Substitutions in an antibody Fv directed at a PAS domain

The target was a PAS domain-containing protein from Deferribacterales, possibly a single domain of it.

Target sequence: MIGIGFDKLDELTDGVFYVDNKRRILFWNRGAEEITGYLKSECVGKMCFDDLLRHADHCGKELCRTDCPMQKTLKDGKPRELDAFLLNKRGERLPCTVSIKPLYDSTGAIRGATENFSLR

Starting Fv, with each chain (H: and L:) numbered sequentially: VH: EVKLVESGGGLVKPGGSLKLSCAASGFTILYYAMSWVRQTADKRLEWVASIIGDGFQAYSGSVKGRFTISRDIARNILYLQMSSLRSEDTAMYYCARGPDFFPTIEYWGQGTLVTVSA VL: DVVVTQTPLSLPVSLGDQASISCRSSQSLQAENGNNFLEWYLQKPGQSPKLLIYKASDRASGVPDRFSGSGSGTDFTLKISRVEAEDLGVYYCFQDYDYPLTFGGGTKLEIK

Backbone model:
């Protein structure tokens, strides 16, 4: 399942991170570092809904506070794709396409989720 | 075949330090949750620490600040650095691996005995 | 911290009996998707623990079907339908839902 591909994920220009069922960040690839300016050492262990990325929609509404797509995917297992604005380390909102998918453990149960994001 | 072989246990005085090693074979430790679990003489089990993914580390309250879990990915070795040892740290220490990236424990080594005594 | 409590601490049985062991959690172990993150282990004398049941009810590879796990939320049960000599040892529940991860105190299954 996850036992392959960490080094391949660092070859992507896209940002990729994984969370567990409590939305704790367990993995943060090189693309995520380059896009956001946050190093993996600053992100791993933190909750993705804290003041790290602060995903927002086109109107500036912070998605993780009221209508978190990540939490919805953790509950129902449905993939999600949306346009959002992510806050980088310099305080700039970056327009991104965000893709969220359930992350299955070796027994087929949802135990986390993955997010891919790319600059528009 | 998954294999976990612990070493580095022994007799140490209170306040001392000891570093345990776990040589892993049959898999790459980077891709699995790796843990230390200890068992005291009364047969109680206590999860000690885990390291997962890009280095997320978690510790039981009883060892936090005194023990450090780490790994050498190139050599496929898991470590537990123990400092400020106390008599209640006396236990058989097991290296453990989950079936995947999440911290379920599936495989256990044979254990290495740590005795903390004056 | 999540505390898991096993009962009984000792369970004397005759071979062929059914055995039942309870594990109760101080907090729900059920995720939003409905999965319960509780495991059962058996440690036979002189051996390392071995996984029997994960996610409350799923048998690990090679575990006989006389072992079954059930329960959700805070209350969990391990049953052995017909105890055999190789089933003797100490049984532990373990929660891996929230850190710190925690074991129950153990239940010794032994011959009357």
């Amino acid at each position: 399942m996850i036992g392959i591909g960490f080094d391949k994920l660092d070859e992507l220009t896209d940002g990729v991170f994984y969370v567990d069922n409590k939305r704790r960040i367990l993995f943060w690839n090189r693309g995520a570092e380059e896009i956001t300016g946050y190093l993996k050492s600053e992100c791993v262990g933190k909750m993705c809904f804290d003041d790290l990325l602060r995903h927002a929609d086109h109107c500036g509404k912070e998605l993780c506070r009221t209508d978190c797509p990540m939490q919805k995917t953790l509950k129902d297992g449905k993939p999600r794709e949306l346009d959002a604005f992510l806050l980088n380390k310099r305080g700039e909102r970056l327009p991104c396409t965000v893709s969220i998918k359930p992350l299955y453990d070796s027994t087929g149960a949802i135990r986390g989720a993955t997010e891919n994001f790319s600059l528009r | 075949e998954v294999k976990l072989v612990e070493s580095g246990g022994g007799l140490v005085k209170p306040g001392g330090s000891l570093k345990l090693s776990c040589a892993a074979s049959g898999f790459t430790i980077l891709y699995y949750a790796m843990s230390w679990v200890r068992q005291t003489a009364d047969k109680r089990l206590e999860w000690v620490a885990s390291i997962i993914g890009d280095g997320f580390q978690a510790y039981s309250g009883s060892v936090k600040g005194r023990f450090t879990i780490s790994r050498d990915i190139a050599r496929n070795i898991l470590y537990l650095q123990m400092s400020s040892l106390r008599s209640e740290d006396t236990a058989m220490y097991y290296c453990a691996r989950g079936p995947d990236f999440f911290p379920t424990i599936e495989y256990w080594g044979q254990g290495t005995l740590v005795t903390v005594s004056a | 911290d999540v505390v898991v409590t096993q009962t009984p601490l000792s369970l004397p049985v005759s071979l062929g009996d059914q055995a039942s062991i309870s594990c109760r959690s101080s907090q729900s172990l059920q995720a939003e998707n409905g999965n319960n993150f509780l495991e059962w282990y058996l440690q036979k004398p002189g051996q390392s623990p071995k996984l029997l049941i994960y996610k409350a009810s799923d048998r690990a590879s090679g575990v006989p079907d006389r072992f079954s796990g059930s329960g959700s939320g805070t209350d969990f049960t391990l049953k052995i339908s017909r105890v055999e000599a190789e089933d003797l040892g100490v049984y532990y529940c373990f929660q891996d839902y929230d850190y710190p991860l925690t074991f129950g105190g153990g239940t010794k299954l032994e011959i009357k």

All structures and binding outcomes here were predicted by computer, and none was measured.

The first mutant carried H:D100T, in CDR-H3. The aspartate lay against target D105, despite their like charges, and hydrogen bonded to the side chain and backbone of target S106. Predicted affinity fell sharply relative to the parent, the best design so far. No reliable complex emerged, but the shorter threonine probably could not reproduce the bonds to S106.

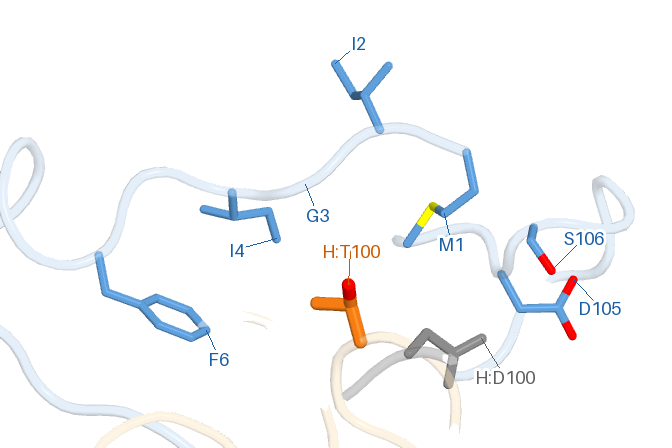
H:D100T near target D105 and S106, with the old side chain gray, the new one orange and target residues blue. Each close-up shows one of several predicted models, with close polar atoms joined by dashes; the text goes by what most predictions agree on, which may be fewer bonds.

L:E32D shortened a CDR-L1 glutamate that hydrogen bonded to target Q71 and rested against Q71 and K75. It was predicted to be harmless but no better, so the parent was retained. The aspartate kept the hydrogen bond and the K75 contact, suggesting that either acid could serve, although L:K55 lost its salt bridge to target D105.

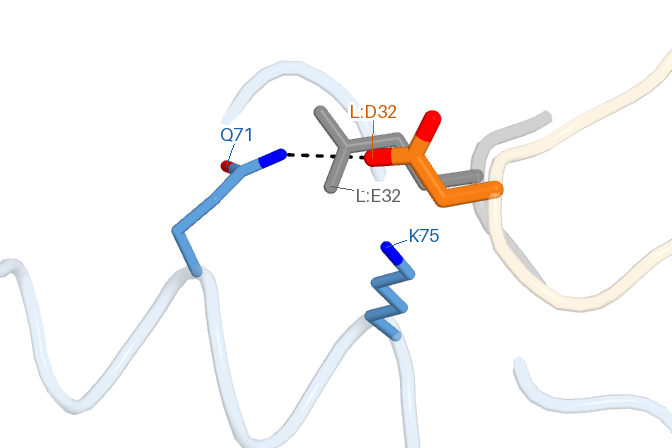
L:E32D beside target Q71 and K75.

L:D96G removed a CDR-L3 side chain from a residue that held target R111 through both a salt bridge and a backbone hydrogen bond. This was computed to be highly unfavorable, and the binding mode became uncertain. Glycine cannot pair with arginine, and its flexibility may also have loosened the loop.

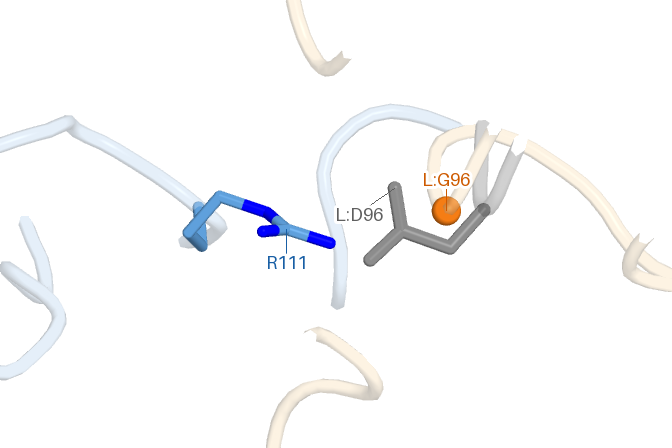
L:D96G with target R111.

H:F56W+L:D96Q enlarged a CDR-H2 ring that lay on target R24, L26 and G45, and neutralized the acid facing R111. The calculation strongly disfavored the pair and gave no dependable structure. Losing the charge at L:96 would fit the glycine result, but the tryptophan might also have been too bulky.

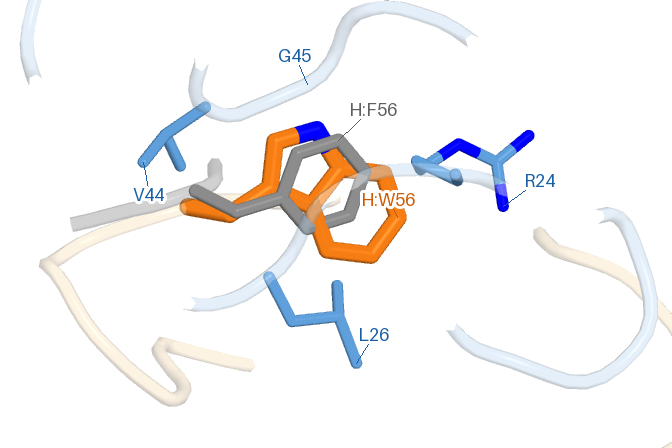
H:F56W among target R24, L26, V44 and G45.

H:G53N added a side chain to a CDR-H2 glycine that only grazed target F6 and L26. It was predicted to be very damaging. With no trustworthy complex to inspect, one could only infer that a polar amide suited this nonpolar surface, or the shape of the loop, poorly.

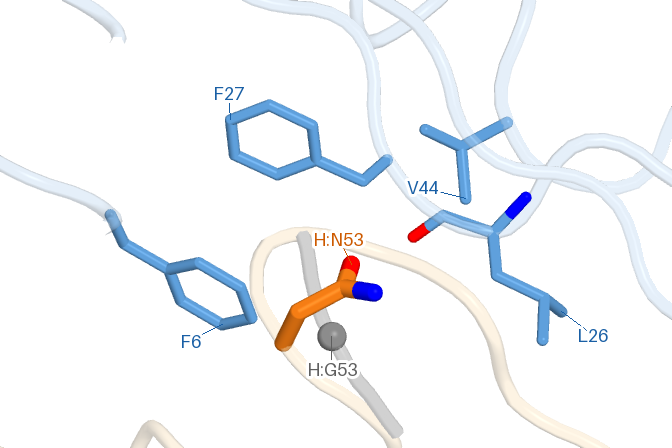
H:G53N overlaid on the parent's pose, near target F6, L26, F27 and V44.

H:F102L+L:F37Y altered two rings in contact with target R111. H:F102, in CDR-H3, also touched target D20, L26, L103 and D105, while L:F37 belonged to CDR-L1. Predicted affinity dropped steeply, and the Fv could not be placed with confidence. Leucine may have lacked the flat face that suits arginine, or the added hydroxyl may have crowded the site; the mutant did not separate these possibilities.

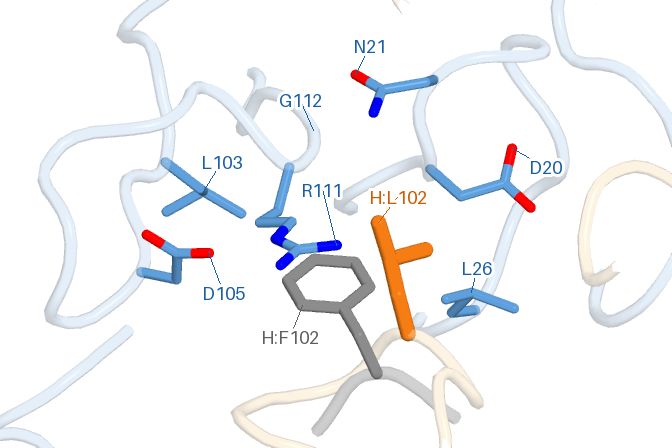
H:F102L with target D20, L26, L103, D105 and R111.

H:Y31V+L:Y97G replaced a CDR-H1 tyrosine lying against target F6 and a CDR-L3 tyrosine lying against target K22. The combination was computed to be very unfavorable and yielded no convincing complex. Both substitutions removed packing surface, and either could have been responsible.

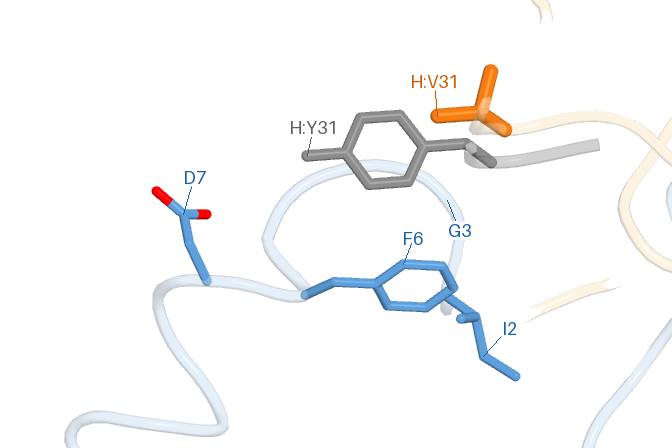
H:Y31V near target I2, G3, F6 and D7.

H:Y31F took only the hydroxyl from the tyrosine next to target F6. This too was predicted to be severely harmful, leaving the arrangement of the complex in doubt. The parent's contacts did not explain the result, since they included no hydrogen bond from that hydroxyl.

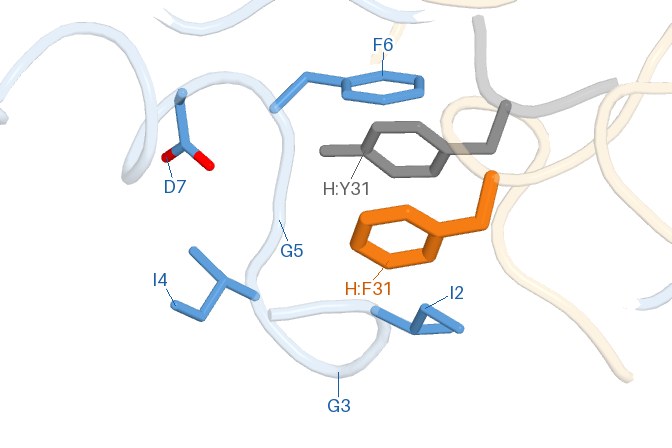
H:Y31F beside target I2 through D7.

H:F101M changed a CDR-H3 residue nestled among target I2, F6, Y18 and L26. Predicted affinity rose, and this mutant became the parent. Methionine kept the contacts with I2, Y18 and L26 but gave up F6. Its flexible, nonpolar chain may have fitted the hydrophobic patch more easily than a rigid ring.

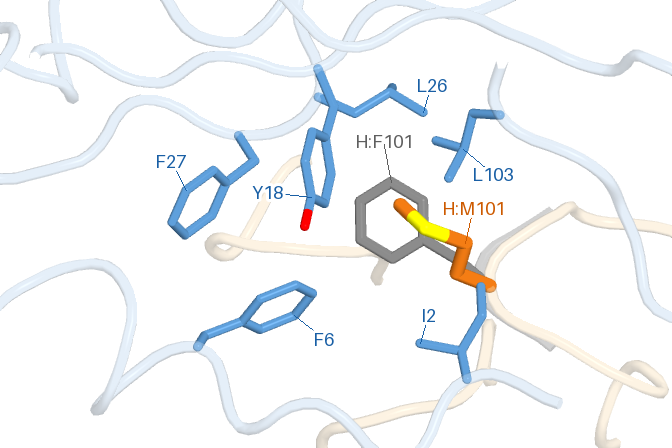
H:F101M among target I2, F6, Y18, L26, F27 and L103.

L:Y97L exchanged the ring resting on target K22 for a branched aliphatic group. It was disfavored by the calculation and was not kept. Leucine only brushed target N21 and K22, L:D98 lost its salt bridge to K22, and H:D54 lost hydrogen bonds to the backbone of target L26 and W28. The tyrosine may therefore have helped position both the lysine and the Fv as a whole.

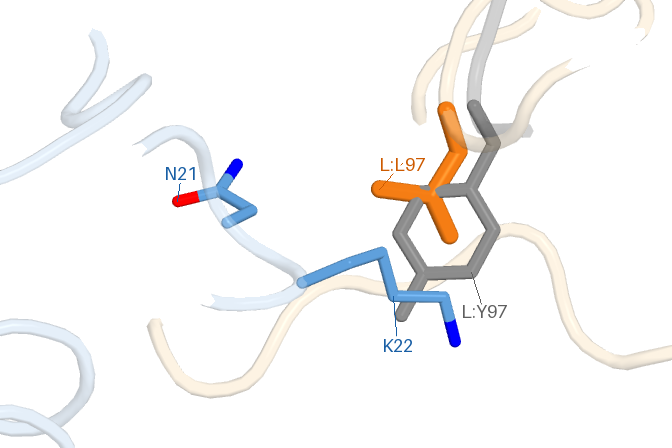
L:Y97L next to target N21 and K22.

H:D54M replaced a CDR-H2 aspartate that, in the starting complex, formed a salt bridge with target K40, touched F27 and hydrogen bonded to the backbone at L26 and W28. It was predicted to be tolerated, without gain, and the parent stayed. Methionine exchanged these interactions for packing against target F6, while H:L30, H:Y31 and H:F56 lost contacts with target F6, G5 and G45, respectively. The gains and losses apparently canceled.

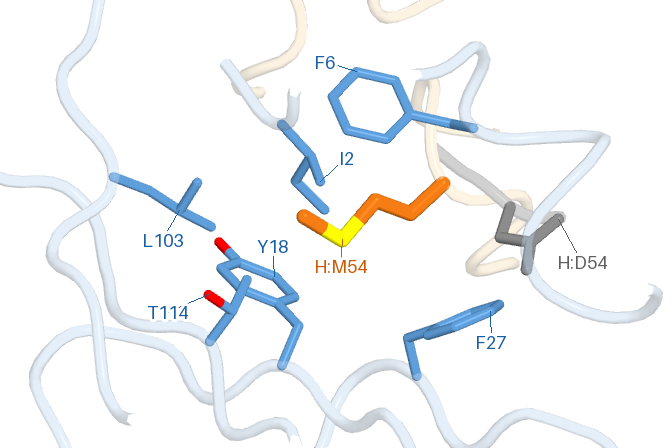
H:D54M near target F6, Y18 and F27, with the parent overlaid on the mutant's pose.

L:E32P returned to the glutamate that hydrogen bonded to target Q71 and touched K75. It was predicted to be advantageous and was carried forward alongside H:F101M. Proline gave up the hydrogen bond but lay against target N21, L74 and K75, and neighboring L:N33 gained a bond to the K75 backbone. The heavy chain also shifted, with H:D54 reaching target F6 and losing its backbone bond to L26, and H:L30 and H:Y31 each losing a contact. Since aspartate had changed little here, the benefit plausibly came from nonpolar packing and a stiffer loop.

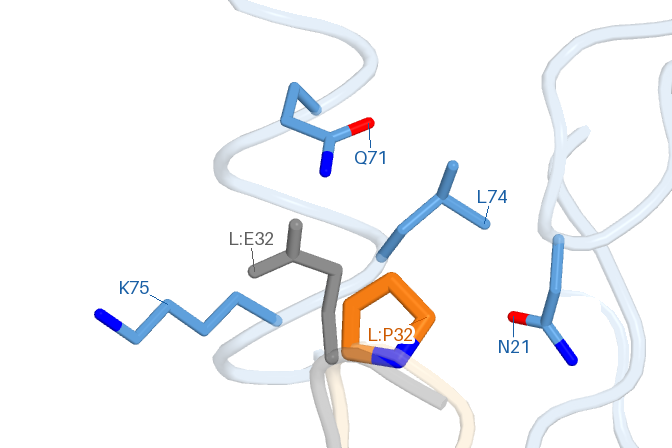
L:E32P with target N21, Q71, L74 and K75.

H:G53P+H:D54M altered adjacent CDR-H2 residues. In the parent, the glycine skimmed target F6, and the aspartate touched F6 and F27 and paired with K40. The pair was computed to be favorable, and both substitutions entered the parent. Proline made only light contact with target G3 and F6, but methionine now spread across F6, Y18, L26 and F27, and H:Y31 reached target I4. Unlike asparagine, proline may have shaped the loop to present its neighbor to this patch. However, it was never tested alone, and the earlier H:D54M mutant lacked L:E32P, so the credit belonged to the pair.

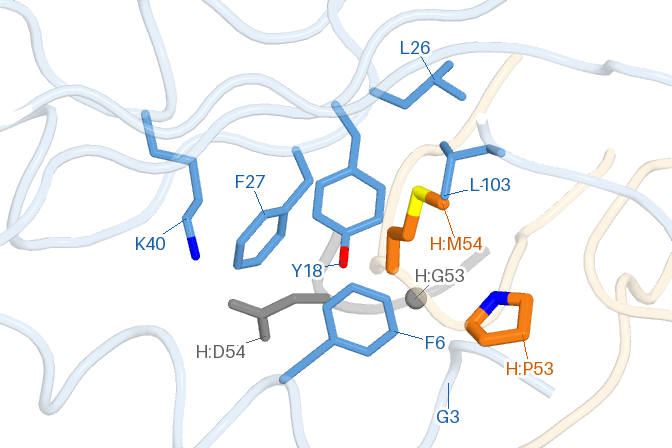
H:G53P+H:D54M near target G3, F6, Y18, L26, F27 and K40.

H:F102H changed the phenylalanine that now lay against target D105 and R111. Predicted affinity fell drastically, no credible complex was obtained, and the parent was retained. The smaller, more polar imidazole probably packed less well against the arginine.

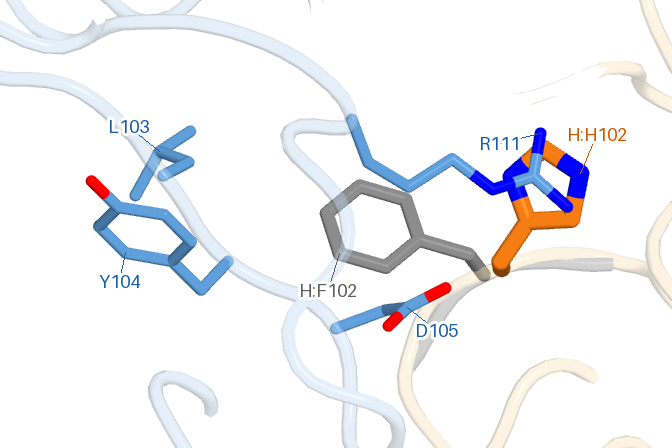
H:F102H overlaid on the parent's pose, with target L103, Y104, D105 and R111.

The best design was therefore H:G53P+H:D54M+H:F101M+L:E32P. Its interface was modeled with confidence, and its predicted binding was far better than that of the starting Fv.

Final sequence: VH: EVKLVESGGGLVKPGGSLKLSCAASGFTILYYAMSWVRQTADKRLEWVASIIPMGFQAYSGSVKGRFTISRDIARNILYLQMSSLRSEDTAMYYCARGPDMFPTIEYWGQGTLVTVSA VL: DVVVTQTPLSLPVSLGDQASISCRSSQSLQAPNGNNFLEWYLQKPGQSPKLLIYKASDRASGVPDRFSGSGSGTDFTLKISRVEAEDLGVYYCFQDYDYPLTFGGGTKLEIK

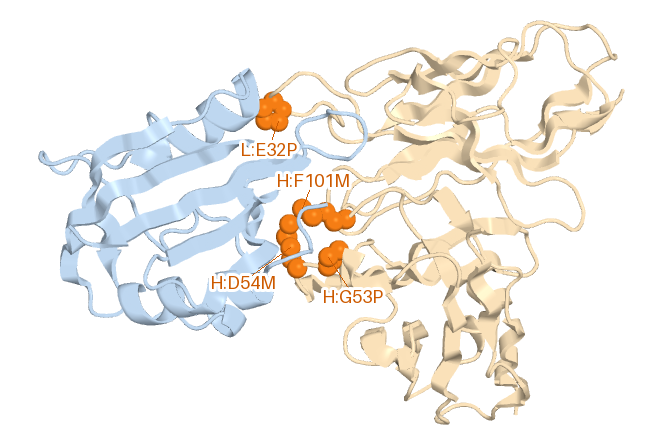
The final complex, with the target pale blue, the Fv pale orange and the substituted side chains as orange spheres.

Overall, the predictions favored flexible nonpolar side chains on the target's hydrophobic patch of I2, F6, Y18, L26 and F27: methionine at H:101, and methionine at H:54 together with proline at H:53. Near target L74 and K75, they preferred proline at L:32 to an acid. They also favored keeping aspartate at L:96 and phenylalanine at H:102 against target R111, aspartate at H:100 for target S106, tyrosine at L:97 beside target K22, and tyrosine at H:31 near the target's N-terminus. The changes to avoid, by these calculations, were removing either of those aspartates, placing asparagine at H:53, and replacing those three aromatic residues, even with similar rings at H:31 and H:102.